A surface that mixes glutamates with aromatic and aliphatic side chains poses a chemical problem: a binder must cover the nonpolar groups without stranding the charged ones. Here that surface belonged to a DUF3783 domain-containing protein from Coprothermobacter, and the binder was a 115-residue nanobody (VHH). All structures and binding outcomes were computed, and none was measured.

Target sequence: MVASERFLLFHGFTEEELHVLIKTCKTLFPDKDLVFAVTTETNMQWKVSELIEEVLKEHEYMKQQKGV

Starting nanobody: QVQLVESGGALVQPGGSLRLSCAASGFEGRIHISRWYRQAPGKEREWVAGMSLTIGLPSYEDSVKGRFTISRDDARNTVYLQMNSLKPEDTAVYYCNVFSKEEYWGQGTQVTVSS

This is the structural model for those sequences.
Amino acid sequence: MVASERFLLFHGFTEEELHVLIKTCKTLFPDKDLVFAVTTETNMQWKVSELIEEVLKEHEYMKQQKGV
Amino acid sequence: QVQLVESGGALVQPGGSLRLSCAASGFEGRIHISRWYRQAPGKEREWVAGMSLTIGLPSYEDSVKGRFTISRDDARNTVYLQMNSLKPEDTAVYYCNVFSKEEYWGQGTQVTVSS
Repeated sequence: MVASERFLLFHGFTEEELHVLIKTCKTLFPDKDLVFAVTTETNMQWKVSELIEEVLKEHEYMKQQKGV
Repeated sequence: QVQLVESGGALVQPGGSLRLSCAASGFEGRIHISRWYRQAPGKEREWVAGMSLTIGLPSYEDSVKGRFTISRDDARNTVYLQMNSLKPEDTAVYYCNVFSKEEYWGQGTQVTVSS
């Protein structure tokens, strides 16, 4: 099945680099539902399927809000 | 039983610092969104800061940017707000707000910044 979301996971970037990367990705794909995540000590222990599931749950909630 | 307990509110002088804590217990699943709000007497509650479990980038209301820092300790299910360079206008009750499967609010902790 083709998912509607485009998931990106970043590892090892600084906060400043992430701001640039996220802005650039949104500029390149303005019509796509882009979902961003970063690795943390906690989520690096998860299976990839679990990580994607948790990120998508959070993304759906944030669609109803204007941010965190 | 889900509980959010804020602590760390105090009376401090202008320029001082405080660290607020929000200890979460009784949750099924993970805390995804963590937020701090504040409400001064006679004013509407306003958003102060927020962060997510998976994206990890914090956001702040303009008036606190550079002075306040939100963080979390996932092992302890605790959310923090480090407040530096406090001003009298920061006086308010500070509320913890989290989303897991549902949205939950804490009872609030009083911060008073006064000479």

Numbering is sequential along each chain and follows no antibody scheme. At the start, the binder's CDR1 lay against the target helix bearing E54, E58 and Y61, while CDR2 reached both that helix and the strand at target V38. Each mutant was built on, and compared with, the best design so far, called the reference. All changes were in the binder.

## Mutant 1: R30N

For binding to the target, R30N was predicted to be neutral. In CDR1, R30 had formed salt bridges with target E50 and E54 and rested against target W46. Asparagine kept the tryptophan contact and hydrogen-bonded to E54, suggesting that a positive charge was dispensable here. The starting design remained the reference.

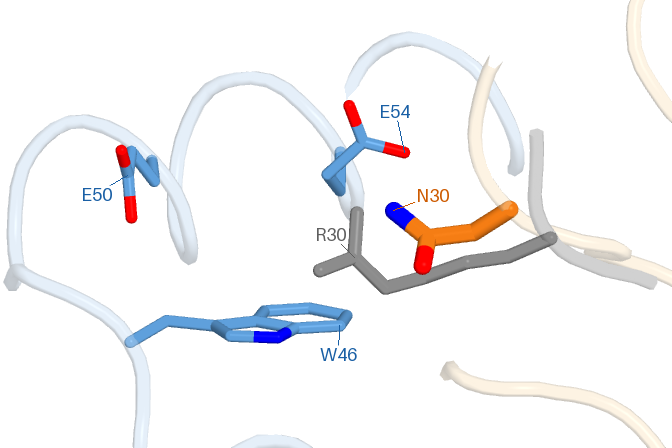
R30N near target W46, E50 and E54, with the old side chain in gray, the new one in orange and target residues in blue. Here and below, any dashes link polar atoms that lie close in one sampled model; the discussion ignores those that don't recur across predictions.

## Mutant 2: R35Y

Between R35Y and the reference, the predicted advantage went to the reference. R35, in CDR1, had hydrogen-bonded to target Y61 and lain against Y61 and V68. The mutant could not be placed reliably on the target. A rigid ring may have been unable to reproduce arginine's flexible reach.

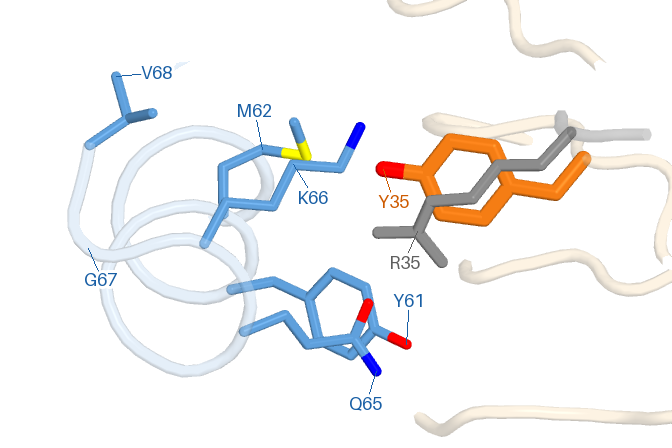
R35Y with target Y61, M62, Q65 and V68.

## Mutant 3: I33V

I33V was expected to leave binding about the same. I33, in CDR1, had touched target E58, Y61, M62 and V68, and the shorter valine lost only E58. Retaining the hydrophobic partners apparently sufficed, but the change was not adopted.

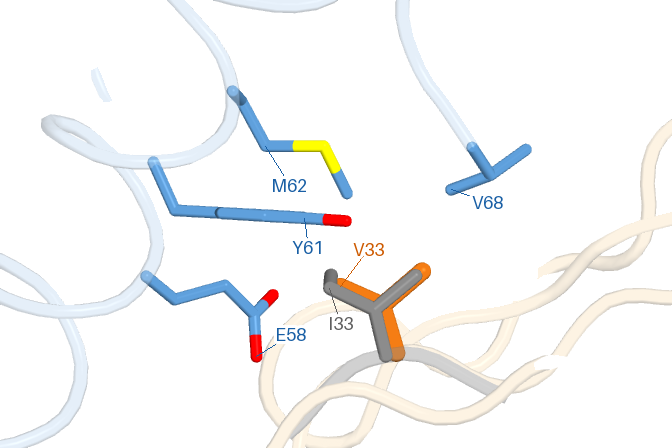
I33V with target E58, Y61, M62 and V68.

## Mutant 4: L53Y/I55F/P58E

The computed call on L53Y/I55F/P58E was worse binding. In CDR2, L53 had rested on target W46, with its backbone hydrogen-bonded to target E58. I55 had only grazed target F36, A37, V38 and E58, and P58 had grazed target E15. No dependable binding mode emerged. The rings may have crowded the loop, or the new acid may have repelled E15, but the effects were not separable.

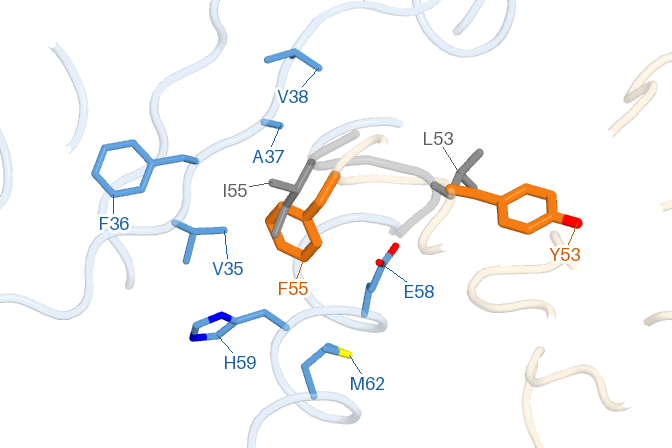
L53Y and I55F with target F36, A37, V38, E58 and M62.

## Mutant 5: M51W/L53Y/F99M

In the model, M51W/L53Y/F99M looked like a worse binder than the reference. M51, in CDR2, had been at the fringe of target V68, L53 against target W46, and F99, in CDR3, against target Y61. The mutant's position on the target was uncertain. L53Y was shared with the previous mutant, which cast suspicion on tyrosine there without isolating it.

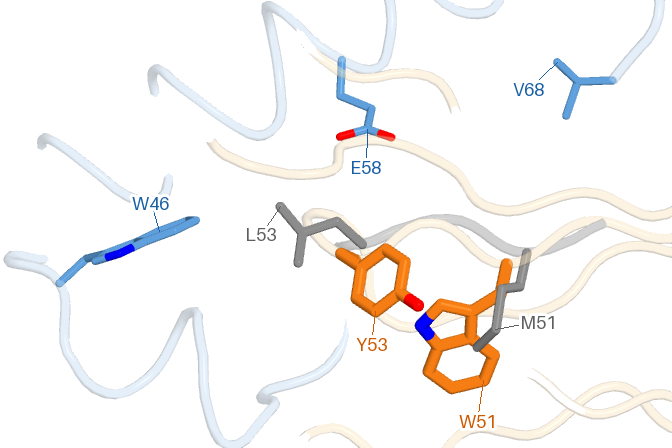
M51W and L53Y with target W46, E58 and V68.

## Mutant 6: R30E/H32Y/F99M

R30E/H32Y/F99M was flagged for lower predicted affinity, and no trustworthy complex was obtained. R30E put an acid where arginine had paired with target E50 and E54, making repulsion plausible. However, the mutant also replaced CDR1's H32, which had hydrogen-bonded to target E54 and E58, and removed the ring that met target Y61.

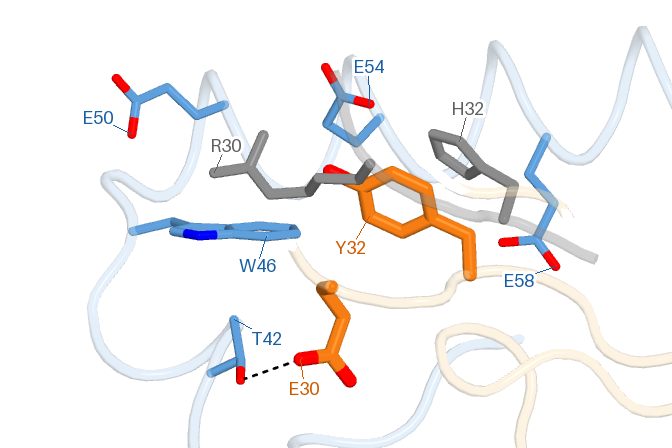
R30E and H32Y with target W46, E50, E54 and E58.

## Mutant 7: R30N/I33T/T54W

R30N/I33T/T54W was computed to be detrimental to binding, and its placement was unresolved. R30N had been tolerated alone, so the other changes were likelier causes. I33T brought a hydroxyl to a largely nonpolar patch. T54W put a bulky ring in CDR2, where threonine had fitted against target E54, V55 and E58, hydrogen-bonding to E58 and, through its backbone, to target V38.

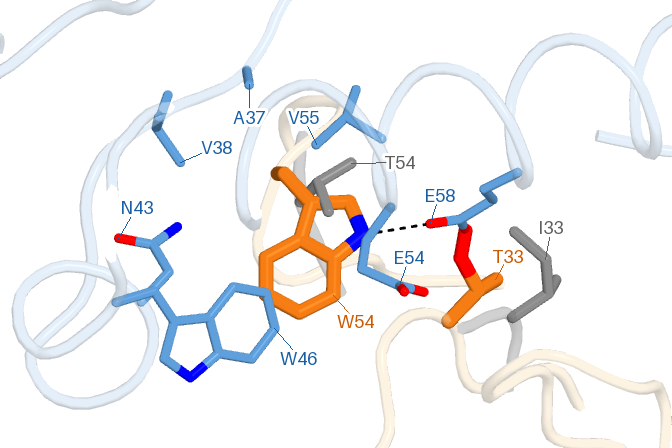
I33T and T54W with target V38, W46, E54, V55 and E58.

## Mutant 8: G29D

Set against the reference, G29D held a large predicted advantage. G29, in CDR1, had no persistent target contact, and aspartate only brushed target K57. Nearby, binder R30 gained packing with target E54, H32 with Y61, and I33 with Q65. H32 lost its packing with target E54 and its hydrogen bond to E58, and I33 lost contact with E58.

These exchanges did not explain so large a gain. Replacing a flexible glycine may have steadied the loop, perhaps aided by attraction to the lysine. This mutant became the reference.

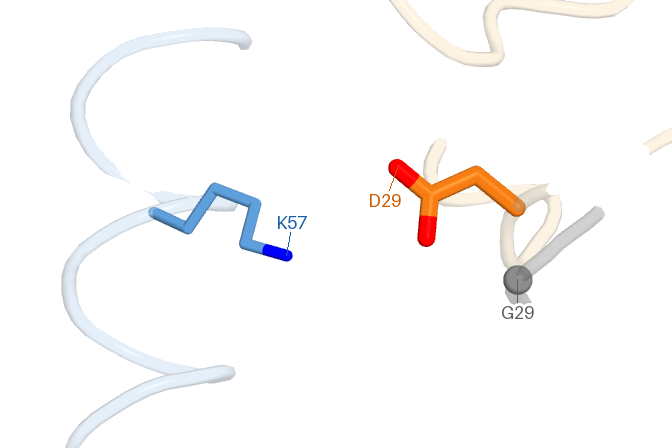
G29D with target K57.

## Mutant 9: G50L/S52E/L57I

G50L/S52E/L57I was expected to weaken binding. Among these CDR2 changes, S52E replaced a hydrogen bond to target E58 with a carboxylate close to that same acid, a plausible penalty despite added contact with target M62. L50 lost glycine's marginal contact with target V68, and I57 kept target L18 while trading E15 for V38. Binder I33 also lost target Q65 and V68, so repulsion was not the only candidate.

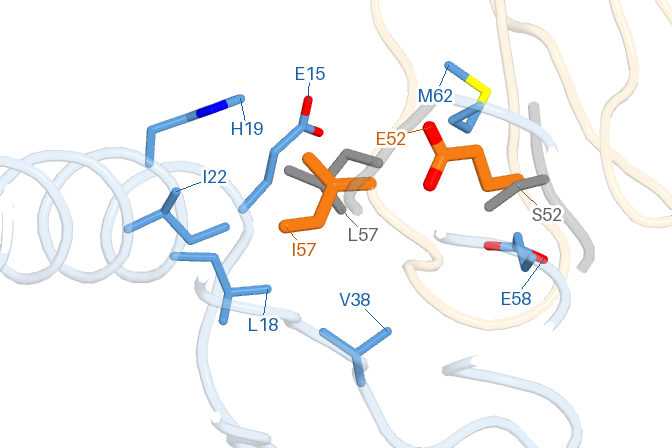
S52E and L57I with target E15, L18, V38, E58 and M62.

## Mutant 10: S34M

For S34M, the prediction was much worse binding. S34, in CDR1, had made no lasting contact with the target, yet the mutant had no well-defined docking position. Interface contacts did not account for this. Methionine may have disturbed the nanobody's own packing beneath the neighboring I33 and R35.

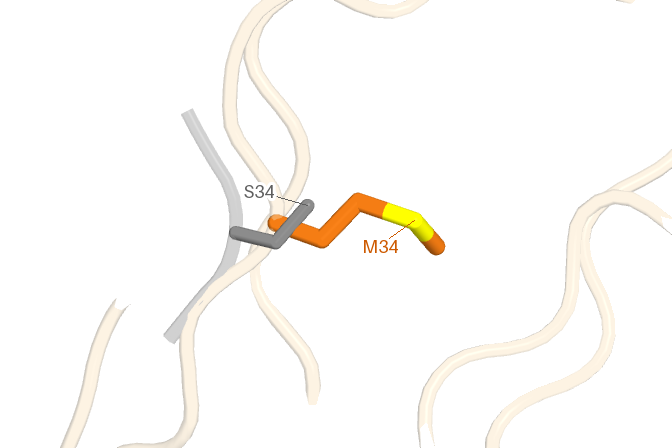
S34M, with no target residue close enough to be drawn.

## Mutant 11: H32I/I55V/G56N

H32I/I55V/G56N was modelled as a far worse binder than the reference, with no credible arrangement on the target. H32I removed the side chain that hydrogen-bonded to target E54. I55V shortened a residue that by then lay against target V35, V55, E58 and H59. G56N replaced a CDR2 glycine whose backbone paired with that of target F36, possibly restricting the conformation needed. Any of these could have contributed.

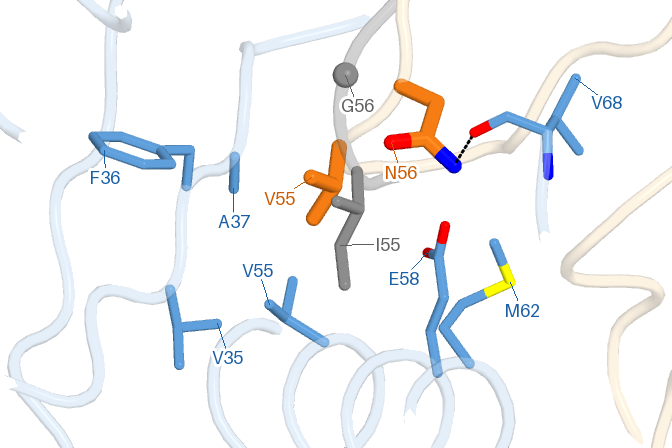
I55V and G56N with target V35, F36, V55 and E58.

## Mutant 12: T54V

Predicted affinity stayed flat with T54V. Valine, similar in shape to threonine, gave up the side-chain hydrogen bond to target E58 but preserved the backbone bonds to target V38 and E58. It still touched target W46, and exchanged N43 for packing with V55 and E58. The hydroxyl therefore seemed unnecessary, and the reference was kept.

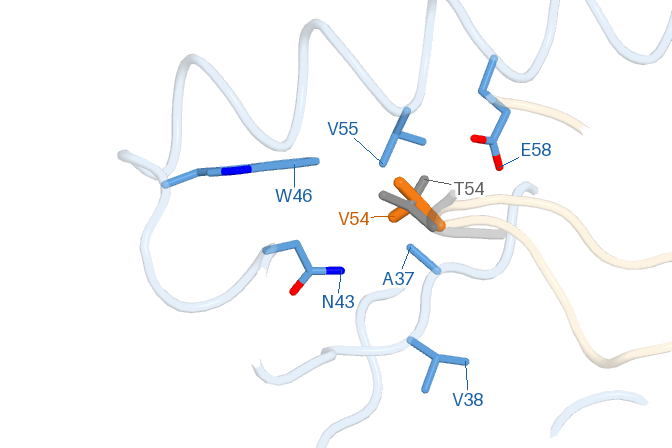
T54V with target V38, N43, W46, V55 and E58.

## Mutant 13: T54A/I55M/F99Y

T54A/I55M/F99Y was predicted to benefit binding. A54 nestled against target W46, E54, V55 and E58, with backbone hydrogen bonds to N43 and E58. The backbone pairing with target V38 passed from binder position 54 to M55, which lost target V35 but added A37 and M62 while retaining V55, E58 and H59. Y99 kept target Y61 and lost Q64 and Q65, while binder R35 regained its hydrogen bond to Y61.

A smaller residue beside a longer, flexible one may have seated CDR2 better between strand and helix, although no change was isolated. All three were carried forward.

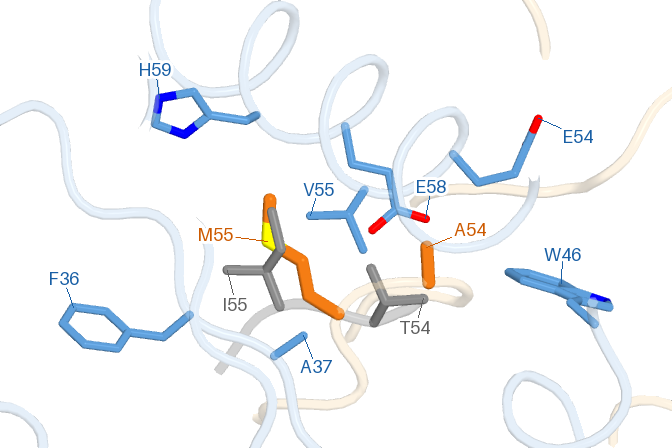
T54A and I55M with target A37, W46, E54, V55, E58 and H59.

## Mutant 14: S52I/A54S/Y99T

Between S52I/A54S/Y99T and the reference, the computed advantage lay heavily with the reference. I52 replaced serine's hydrogen bond to target E58 with packing on E58 and M62. S54 gained a side-chain bond to E58 but no longer packed against target W46, E54 or E58. T99 still touched target Y61 and hydrogen-bonded to Q65, while binder R35 lost Y61.

Binder D29 formed a salt bridge with target K57 but also approached the like-charged E54. The new polar bonds apparently did not offset the altered fit.

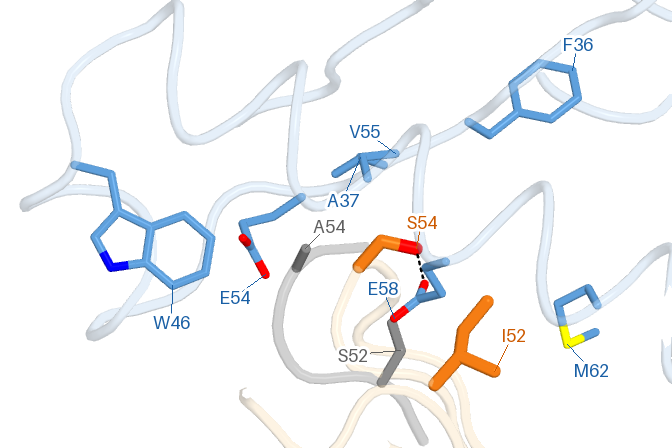
S52I and A54S with target A37, W46, E54, V55, E58 and M62.

## Mutant 15: I33F/S52A/L53I

I33F/S52A/L53I was predicted to improve binding. F33 retained target E58, Y61 and M62 and also reached V68. A52 surrendered the hydrogen bond to target E58, and I53 lost leucine's contacts with target T42 and W46 and its backbone bond to E58, leaving both residues only lightly engaged. Binder R30 gained packing with target E50, and framework D74 bonded to the backbone of target T42.

Fuller coverage of the hydrophobic patch was a plausible explanation, though phenylalanine was never tested alone. This mutant became the reference.

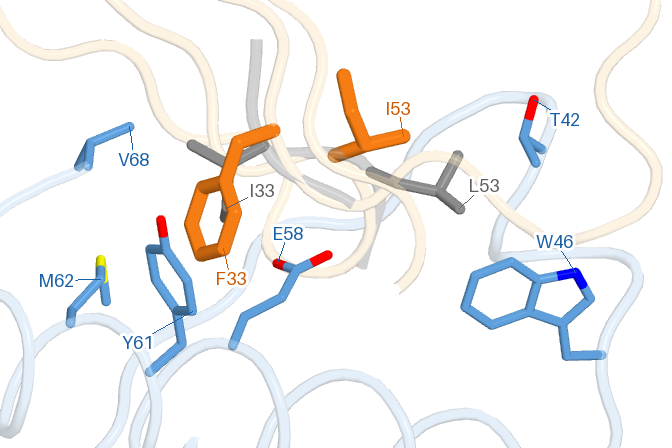
I33F and L53I with target T42, W46, E58, Y61, M62 and V68.

## Mutant 16: R30F

The model's call on R30F was no appreciable difference. Phenylalanine lost the salt bridges and packing with target E50 and E54, retaining only W46. As with asparagine, tryptophan contact survived and the charge seemed expendable. Arginine was retained.

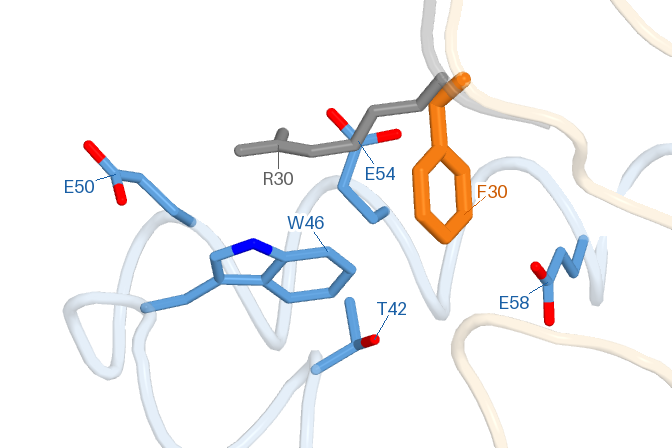
R30F with target W46, E50 and E54.

## Final design and site preferences

The best design was mutant 15, carrying G29D/I33F/S52A/L53I/T54A/I55M/F99Y. Its interface was modelled with confidence, and its predicted binding was far better than that of the starting nanobody.

Final nanobody: QVQLVESGGALVQPGGSLRLSCAASGFEDRIHFSRWYRQAPGKEREWVAGMAIAMGLPSYEDSVKGRFTISRDDARNTVYLQMNSLKPEDTAVYYCNVYSKEEYWGQGTQVTVSS

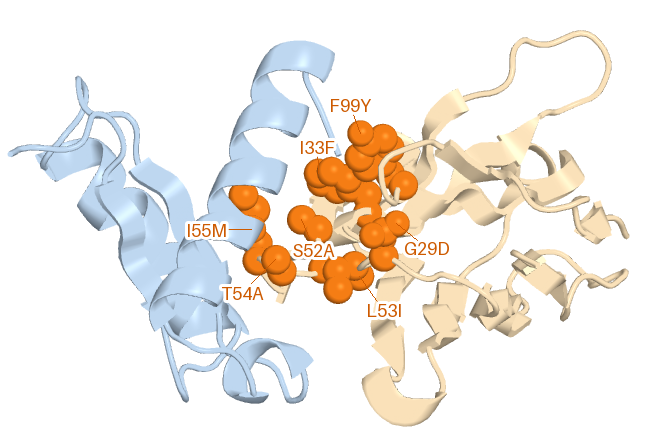
The final complex, with the target in pale blue, the binder in pale orange and side chains that differ from the start as orange spheres.

The predictions favored a CDR2 that paired its backbone with target V38 and hydrogen-bonded to target E58, with a small residue at binder position 54 and methionine at 55. They also favored a hydrophobic residue at 33 over target Y61, M62 and V68, with R35 and an aromatic residue at 99 meeting Y61, and H32 bonding to target E54 and E58. Aspartate at binder position 29 was the only change predicted to help when tested alone, whereas position 30 accepted arginine, asparagine or phenylalanine against target W46.

The predictions disfavored methionine at binder position 34 and tyrosine at 35. On weaker evidence from combined changes, they also argued against acids at 30 or 52 facing the target's glutamates, side chains larger than serine at 52, and bulky rings at 53 or 54.